Mutations in a minibinder against a Cyclonatronum methyltransferase

The target is phosphatidylethanolamine/phosphatidyl-N-methylethanolamine N-methyltransferase from Cyclonatronum, or possibly one domain of it, with the sequence: MVRFLSEKVQQSSRPLRILELGPGTGTLTKAILRVIRPQDSLDLVEINPHFCRMLRREFRHPNMQVHYADLLEFNPEEKFDYIFSSIPYESIPEEVSKGMWEQKLKLCKPGGLISYYKYVNFNHFRCKFEKELVETCSIDRSFVIRNFPPAQLFTLRIGKEPEAAPAPVKLARKKNSKPRFMLTA

The starting design is a 64-residue minibinder with the sequence: ELVIPIKELYAMSREQFLAFVVDNRIMIDSAILLLNYWLQHNEGRDVTEQEARDLRAYLEREYQ

Folding the sequences together gives this model.
Amino acid sequence: MVRFLSEKVQQSSRPLRILELGPGTGTLTKAILRVIRPQDSLDLVEINPHFCRMLRREFRHPNMQVHYADLLEFNPEEKFDYIFSSIPYESIPEEVSKGMWEQKLKLCKPGGLISYYKYVNFNHFRCKFEKELVETCSIDRSFVIRNFPPAQLFTLRIGKEPEAAPAPVKLARKKNSKPRFMLTA
Amino acid sequence: ELVIPIKELYAMSREQFLAFVVDNRIMIDSAILLLNYWLQHNEGRDVTEQEARDLRAYLEREYQ
Repeated sequence: MVRFLSEKVQQSSRPLRILELGPGTGTLTKAILRVIRPQDSLDLVEINPHFCRMLRREFRHPNMQVHYADLLEFNPEEKFDYIFSSIPYESIPEEVSKGMWEQKLKLCKPGGLISYYKYVNFNHFRCKFEKELVETCSIDRSFVIRNFPPAQLFTLRIGKEPEAAPAPVKLARKKNSKPRFMLTA
Repeated sequence: ELVIPIKELYAMSREQFLAFVVDNRIMIDSAILLLNYWLQHNEGRDVTEQEARDLRAYLEREYQ
């Protein structure tokens, strides 16, 4: 999950601002901290006060801060170069999910990155806003297959400095004329 | 932890997909979910119950 962060750190001479949403017990937090430099900053937003206390105890970095806050009420003065989200999407109503996405977009610098995961199921995107965002902004989509269920990992690049709207594109037609898969297996 | 770009999965032939699943010992229920994504992309349809049963039976034999 931190490959693009590692690449961005290696390519940047300036300090980077990183945000992690819903770090929980800090599994991803640990991976992020292994990649970032002392001059980079990491802000953690966690709604569970017990996780906040644990994160403050377990992790050290000169520019790390744990915020006991709801994402929707989190209003920092500066935007972020990279946002990681571990907030479970599937239990969130569509209108709330859209609001959370709008907030993440507001907090992301133009040209910044957002990485998040979703557990795989038989359903498509429930949130239309998310679907359209992925279709226009995704730079990587991968399956992560370790345990059941597998997860999809998404990485989005948000806008360009400065960009008003995407250019119009012609409709793409997909050709899906394939033999039946399982009849010969 | 196994990670595969979604484009690489979708570019597999049927035979390559099955070999990928077997070679990596992917859990049967996970493989059925991945097959559904592959079929949606490549054939514009969901996996059928019979296809899921056939894949399960195949992998149970391969994983003995």

The site centres on the target strand running from R141 to I145. Binder L2, I4 and I6 pair with it through backbone hydrogen bonds to I145, F143 and R141, respectively, and binder side chains cover its hydrophobic F143 and I145. The binder's third helix lies against the neighbouring target loops, at V120 to F122 and at F148 and P150.

All structures and binding changes described here are predictions of a computational model, not experimental observations. Each candidate is made from, and compared with, the best design so far, called the working design.

Candidate 1 changes L to F at position 9, in the binder's first helix, where the leucine rests on target F143. Under this mutation, the interface is predicted to become neither stronger nor weaker. The phenylalanine also meets F143, and binder L34 picks up target P150. Either hydrophobic side chain seems able to cover the target ring, and the leucine stays.

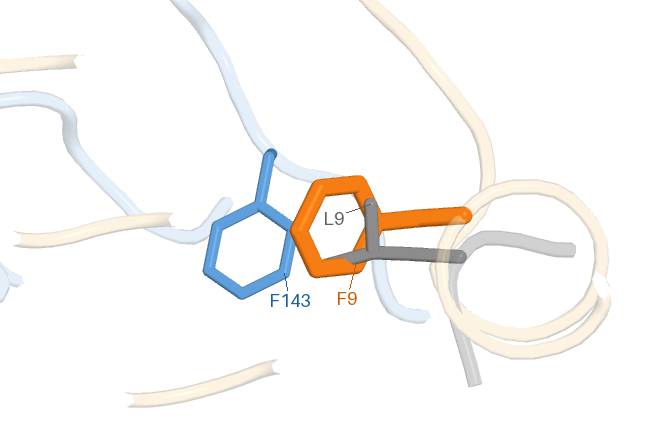
L to F at position 9 beside target F143, with the old side chain in gray, the new one in orange and target residues in blue. These views use one predicted model apiece and draw its polar contacts as dashes; the text goes by what most predictions agree on, which may be fewer bonds.

Candidate 2 changes R to H at position 14, a residue of the second helix with no steady target contact. Predicted binding after this mutation remains comparable. The histidine lies against R180 and F181 in the target's C-terminal tail and hydrogen-bonds to the R180 backbone. These peripheral contacts apparently add little, and the mutation is not kept.

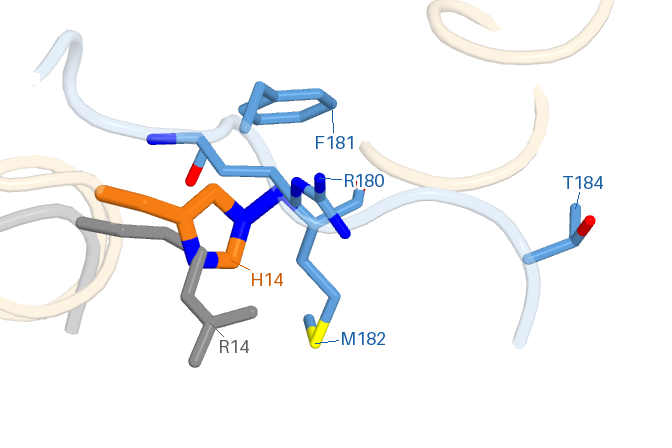
R to H at position 14, with target R180, F181, M182 and T184.

Candidate 3 changes L to Y at position 2, in the binder's strand, where the leucine both pairs with the backbone of target I145 and touches its side chain. Against the working design, this variant loses on predicted affinity. The model cannot place it on the target with confidence. A bulky ring with a polar tip may fit against I145 less well than leucine does, so L2 stays.

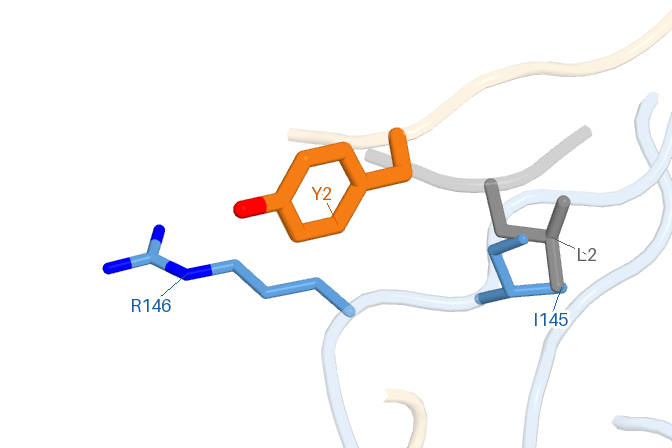
L to Y at position 2, with target I145 and R146.

Candidate 4 examines E to D at position 43, in the third helix, where the glutamate has no lasting contact with the target. Computed binding is essentially unaffected. The aspartate makes none either, so shortening the side chain while keeping its charge probably goes unnoticed at the interface. The working design is unchanged.

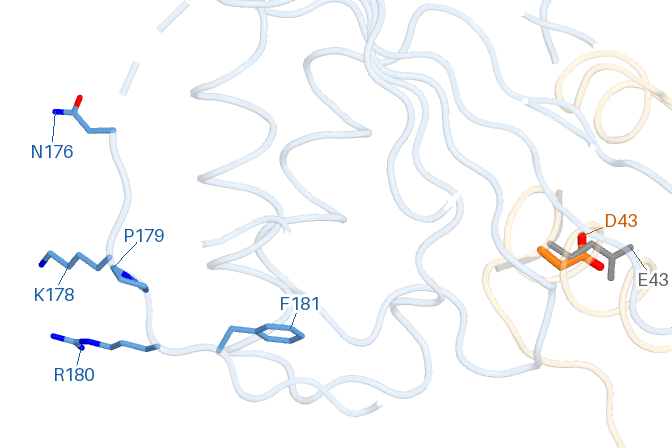
E to D at position 43, with target N176 and K178 to F181.

Candidate 5 changes F to V at position 17, a second-helix residue that does not steadily touch the target. With this mutation, the binder is expected to bind less avidly. No reliable pose emerges, and interface contacts do not explain the loss. The large ring may support the binder's own fold in a way that a small, β-branched valine cannot. F17 is retained.

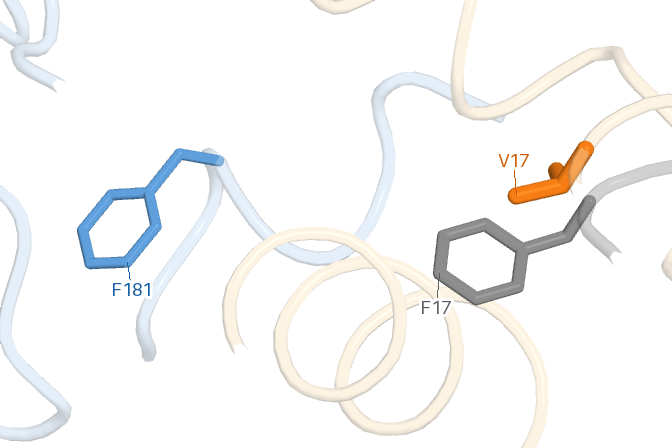
F to V at position 17, with target F181.

Candidate 6 changes L to Y at position 18, next along the same helix and likewise without a persistent target contact. Predicted affinity is retained from the working design. The pose shifts, but the tyrosine finds no steady partner on the target, which may be why the added ring makes little difference. It is not carried forward.

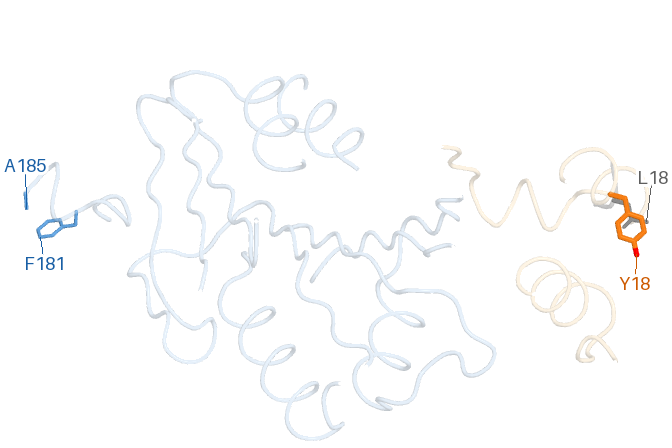
L to Y at position 18, with target F181 and A185.

Candidate 7 changes N to V at position 42, late in the third helix, where the asparagine makes no regular target contact. The modelled interface becomes neither stronger nor weaker. The valine also stays clear of the target, although the pose moves and binder I4 comes to rest on target F143. The position seems to tolerate both polar and nonpolar residues, and N42 stays.

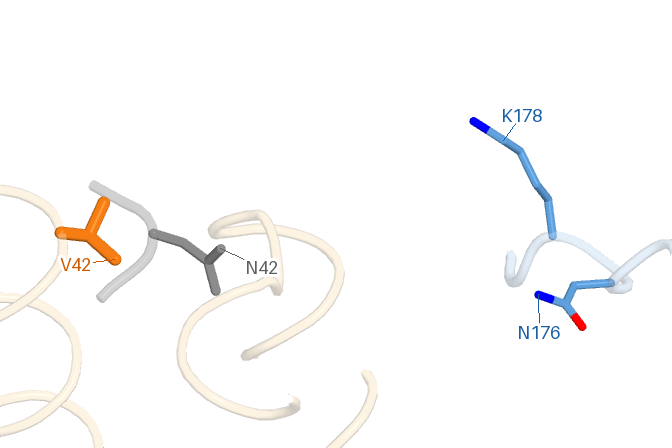
N to V at position 42, with target N176 and K178.

Candidate 8 changes I to M at position 6, in the first helix, where the isoleucine touches target R141 and F143 and hydrogen-bonds to the R141 backbone. Predicted binding after this mutation improves. The methionine keeps those interactions and also reaches target S142, Q152 and F154. Elsewhere, binder Y10 gains contact with target F143, while binder E1 loses target R146. A longer, unbranched side chain probably follows the surface across to the neighbouring target strand, which isoleucine does not reach. This candidate becomes the working design.

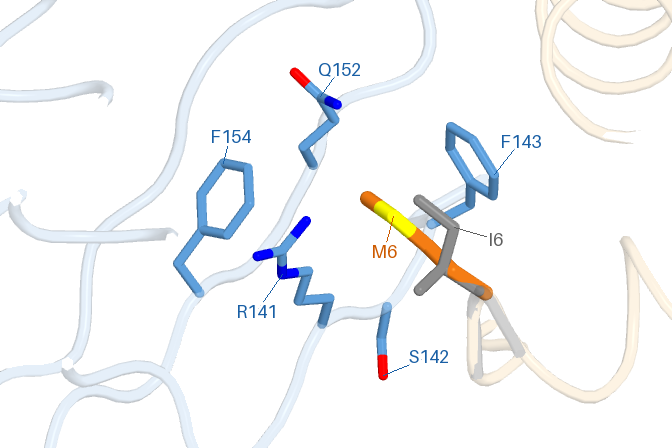
I to M at position 6, with target R141, S142, F143, Q152 and F154.

Candidate 9 combines L to M at position 2 with L to V at position 33. The first leucine sits on target I145, and the second, in the third helix, on target V120, F122 and F148. Against the working design, the variant loses on computed affinity. M2 preserves the contacts of L2, whereas V33 keeps V120 and gains P150 but leaves both phenylalanines. Binder M6 also loses target F154, N36 loses target F122, and Y37 loses its hydrogen bond to the target N121 backbone. Valine may be too short to span the two loops, though neither mutation is tested alone. Both are discarded.

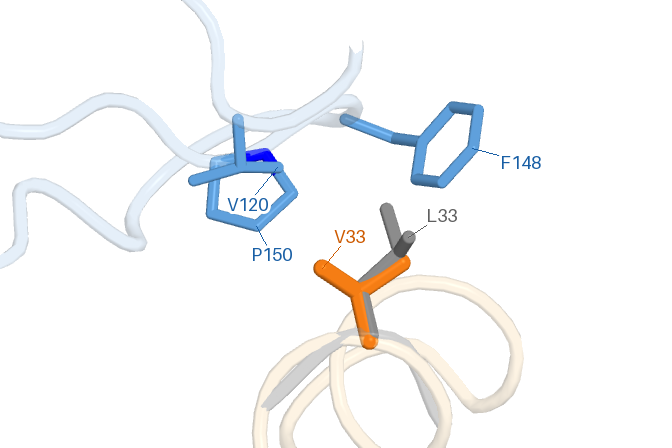
L to V at position 33, with target V120, F148 and P150.

Candidate 10 examines L to K at position 2, replacing the leucine that lies on target I145. Predicted binding is greatly diminished, and the complex no longer has a dependable pose. Lysine would bring a charge to a hydrophobic contact, and a positive one close to target R146. Together with the tyrosine variant, this suggests a preference for an aliphatic, uncharged side chain. The leucine is kept.

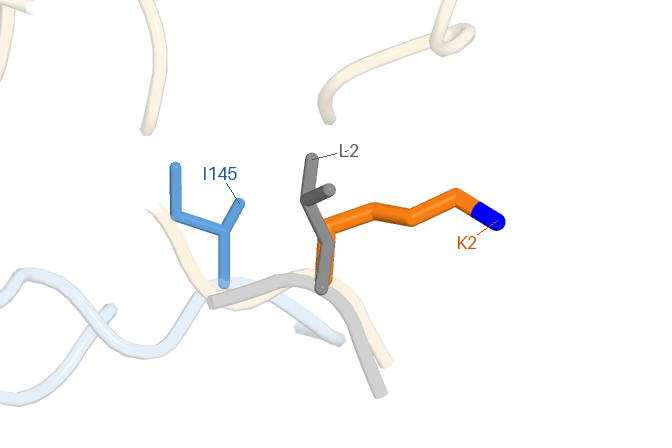
L to K at position 2, with target I145.

Candidate 11 changes Y to R at position 37, in the third helix. The tyrosine touches target V120, H124, F143 and Q152 and hydrogen-bonds to the N121 backbone. With this mutation, the binder is expected to bind about as before. The arginine keeps only V120 and F143, presumably through its aliphatic stem, and binder L33 loses target V120. Neither the ring nor its hydrogen bond appears essential, but the working design keeps Y37.

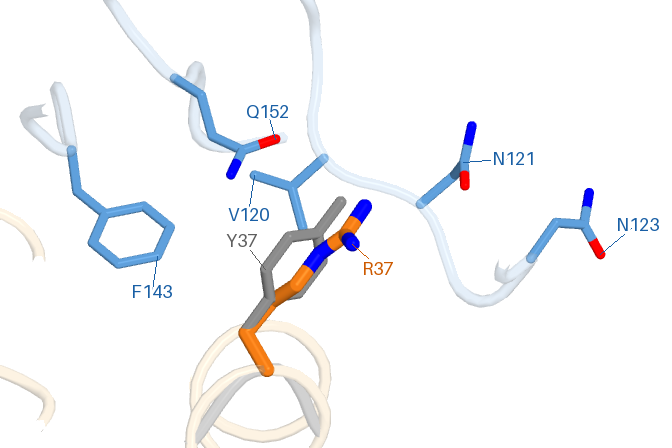
Y to R at position 37, with target V120, N121, N123, F143 and Q152.

Candidate 12 combines S to L at position 30 with Y to S at position 37. Both lie in the third helix, the serine against target P150 and the tyrosine among target V120, N121, H124, F143 and Q152. Predicted affinity is sharply diminished versus the working design, and the binder's placement becomes uncertain. Leucine may crowd P150, and serine may be too short to cover V120 and F143. The two effects cannot be separated, and neither mutation is adopted.

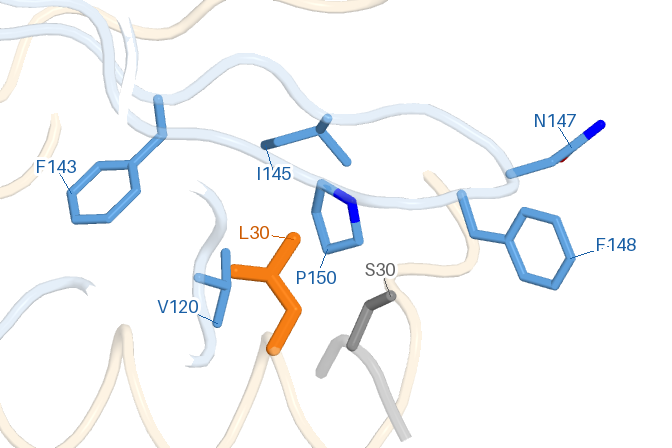
S to L at position 30, with target V120, F143, I145, N147, F148 and P150.

Candidate 13 combines L to N at position 2 with I to V at position 4, strand residues that pair with target I145 and F143, respectively. Under these mutations, the interface is predicted to become much weaker. The model settles on no trustworthy pose. A polar asparagine against I145 is a plausible cause, given the earlier results at position 2, but the smaller valine may contribute. Both original residues stay.

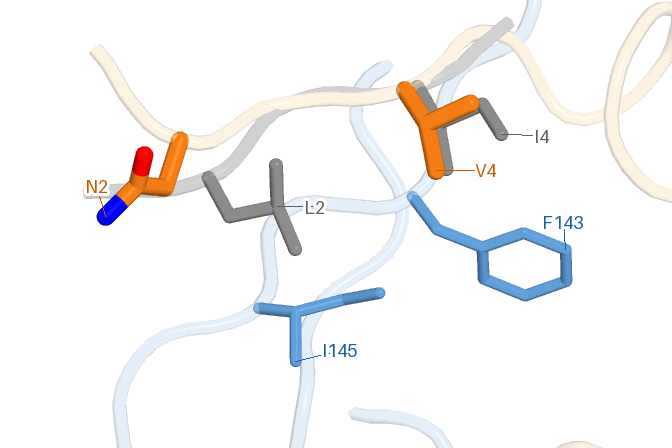
L to N at position 2 and I to V at position 4, with target F143 and I145.

Candidate 14 combines Y to M at position 10 with I to M at position 26. The tyrosine, in the first helix, rests on target F143, and the isoleucine, in a loop, on target I145. Modelled binding deteriorates. M26 still meets I145, but M10 only grazes F143. Binder N24 gains target I145 and Y37 hydrogen-bonds to target R141, while binder V3 loses target V144 and M6 loses target S142 and Q152. Looser packing along the central strand is a likely reason, although it cannot be assigned to either mutation. The pair is dropped.

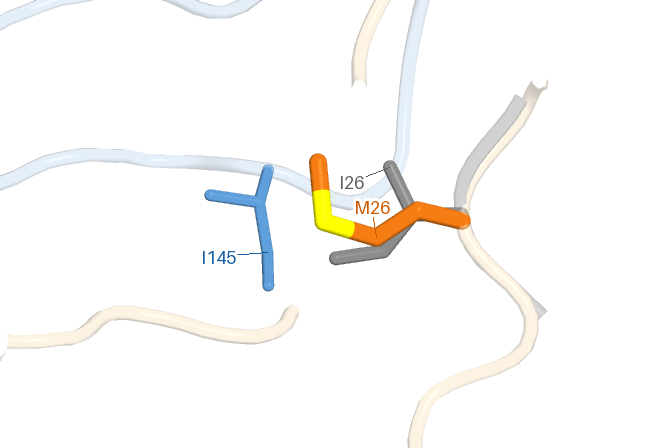
I to M at position 26, with target I145.

Candidate 15 changes V to L at position 3, the strand residue that lies on target V144. Against the working design, this variant loses on predicted affinity. The leucine touches both V144 and S142, binder E1 regains target R146, and binder Y37 hydrogen-bonds to target Q152, so the contacts do not account for the result. One possibility is that β-branched valine better holds the strand in shape for pairing. V3 is retained.

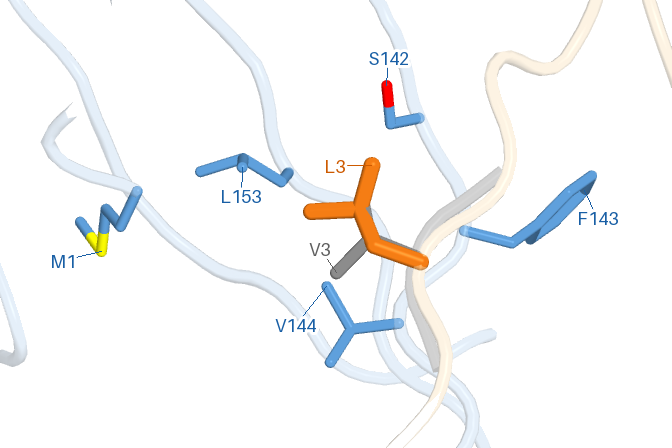
V to L at position 3, with target S142, F143, V144 and L153.

Candidate 16 examines Y to E at position 37, where the tyrosine contacts target V120, H124, F143 and Q152 and the N121 backbone. Predicted binding is greatly enhanced. The glutamate still lies against V120 and F143 and now hydrogen-bonds to H124 and Q152. Binder E1 also gains target R146, and binder I4 gains target F143. Tyrosine, arginine and glutamate all cover the hydrophobic patch, so the advantage probably comes from a carboxylate suited to accepting hydrogen bonds at its polar rim. This candidate becomes the working design.

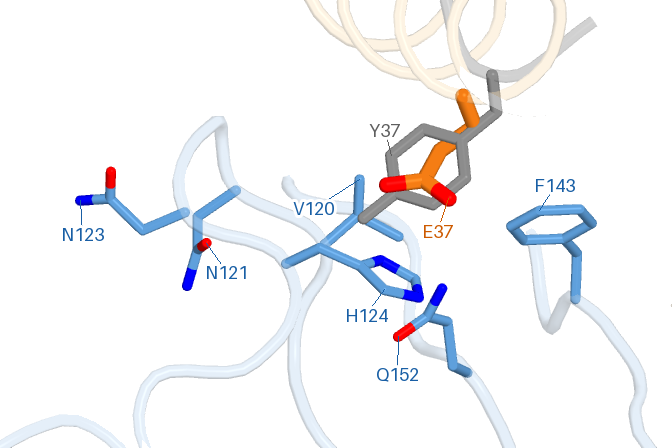
Y to E at position 37, with target V120, N121, N123, H124, F143 and Q152.

Candidate 17 combines L to K at position 2 with S to G at position 30, residues that touch target I145 and P150, respectively. With these mutations, the binder is expected to bind far less avidly, and no well-defined pose is found. The lysine alone caused a large predicted loss in candidate 10 and could be sufficient here. Glycine may also loosen the third helix, but its own effect is unknown. Neither is kept.

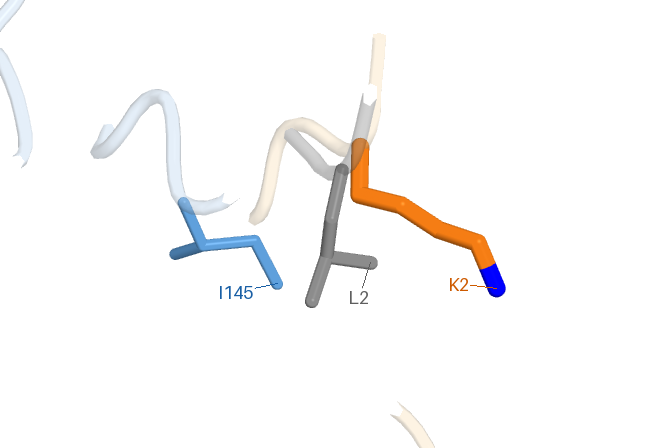
L to K at position 2, with target I145.

Candidate 18 combines L to F at position 9 with D to R at position 46. The leucine rests on target F143, while the aspartate, in the loop after the third helix, has no steady target contact. Predicted affinity is improved over the working design. F9 stays on F143, and R46 hydrogen-bonds to the target F122 backbone. The pose shifts: binder R14 and L18 meet target M182, R14 hydrogen-bonds to target T184, and binder I4 loses its packing against target F143. The arginine's reach may explain the gain, since F9 alone made little predicted difference in candidate 1. That comparison used an earlier design, however, and R46 is never tested alone. Both mutations are carried forward.

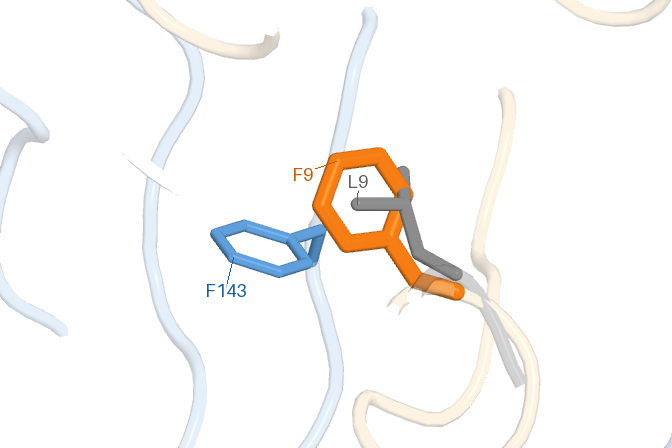
L to F at position 9, with target F143.

Candidate 18 is the best design overall and is predicted to bind far better than the starting design. It carries I to M at position 6, L to F at position 9, Y to E at position 37 and D to R at position 46. Its interface is modelled with confidence, and includes a salt bridge from binder E1 to target R146, hydrogen bonds from binder E37 and Q40 to target H124, and contacts between the second helix and the target's tail.

The final sequence is: ELVIPMKEFYAMSREQFLAFVVDNRIMIDSAILLLNEWLQHNEGRRVTEQEARDLRAYLEREYQ

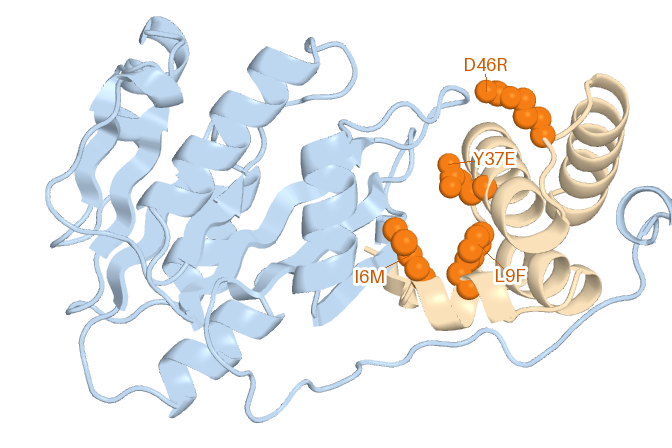
The whole final complex, with the target in pale blue, the binder in pale orange and the side chains that differ from the start as orange spheres.

Against this target, the predictions favor a binder that pairs its backbone with the R141 to I145 strand and covers F143 and I145 with hydrophobic side chains. At the binder's N-terminal end, they favor leucine at position 2, valine at position 3 and a long, flexible methionine at position 6 that reaches target Q152 and F154, with either leucine or phenylalanine at position 9. The largest predicted gain comes from glutamate at position 37, which lies on target V120 and F143 and offers a carboxylate to target H124. More tentatively, because the evidence comes from paired mutations, they favor tyrosine at position 10, a small serine at position 30, leucine at position 33 and arginine at position 46. They disfavor lysine or tyrosine at position 2, probably asparagine there as well, leucine at position 3, and valine in place of binder F17, even though that residue has no steady target contact. Added contacts alone do not guarantee better predicted binding.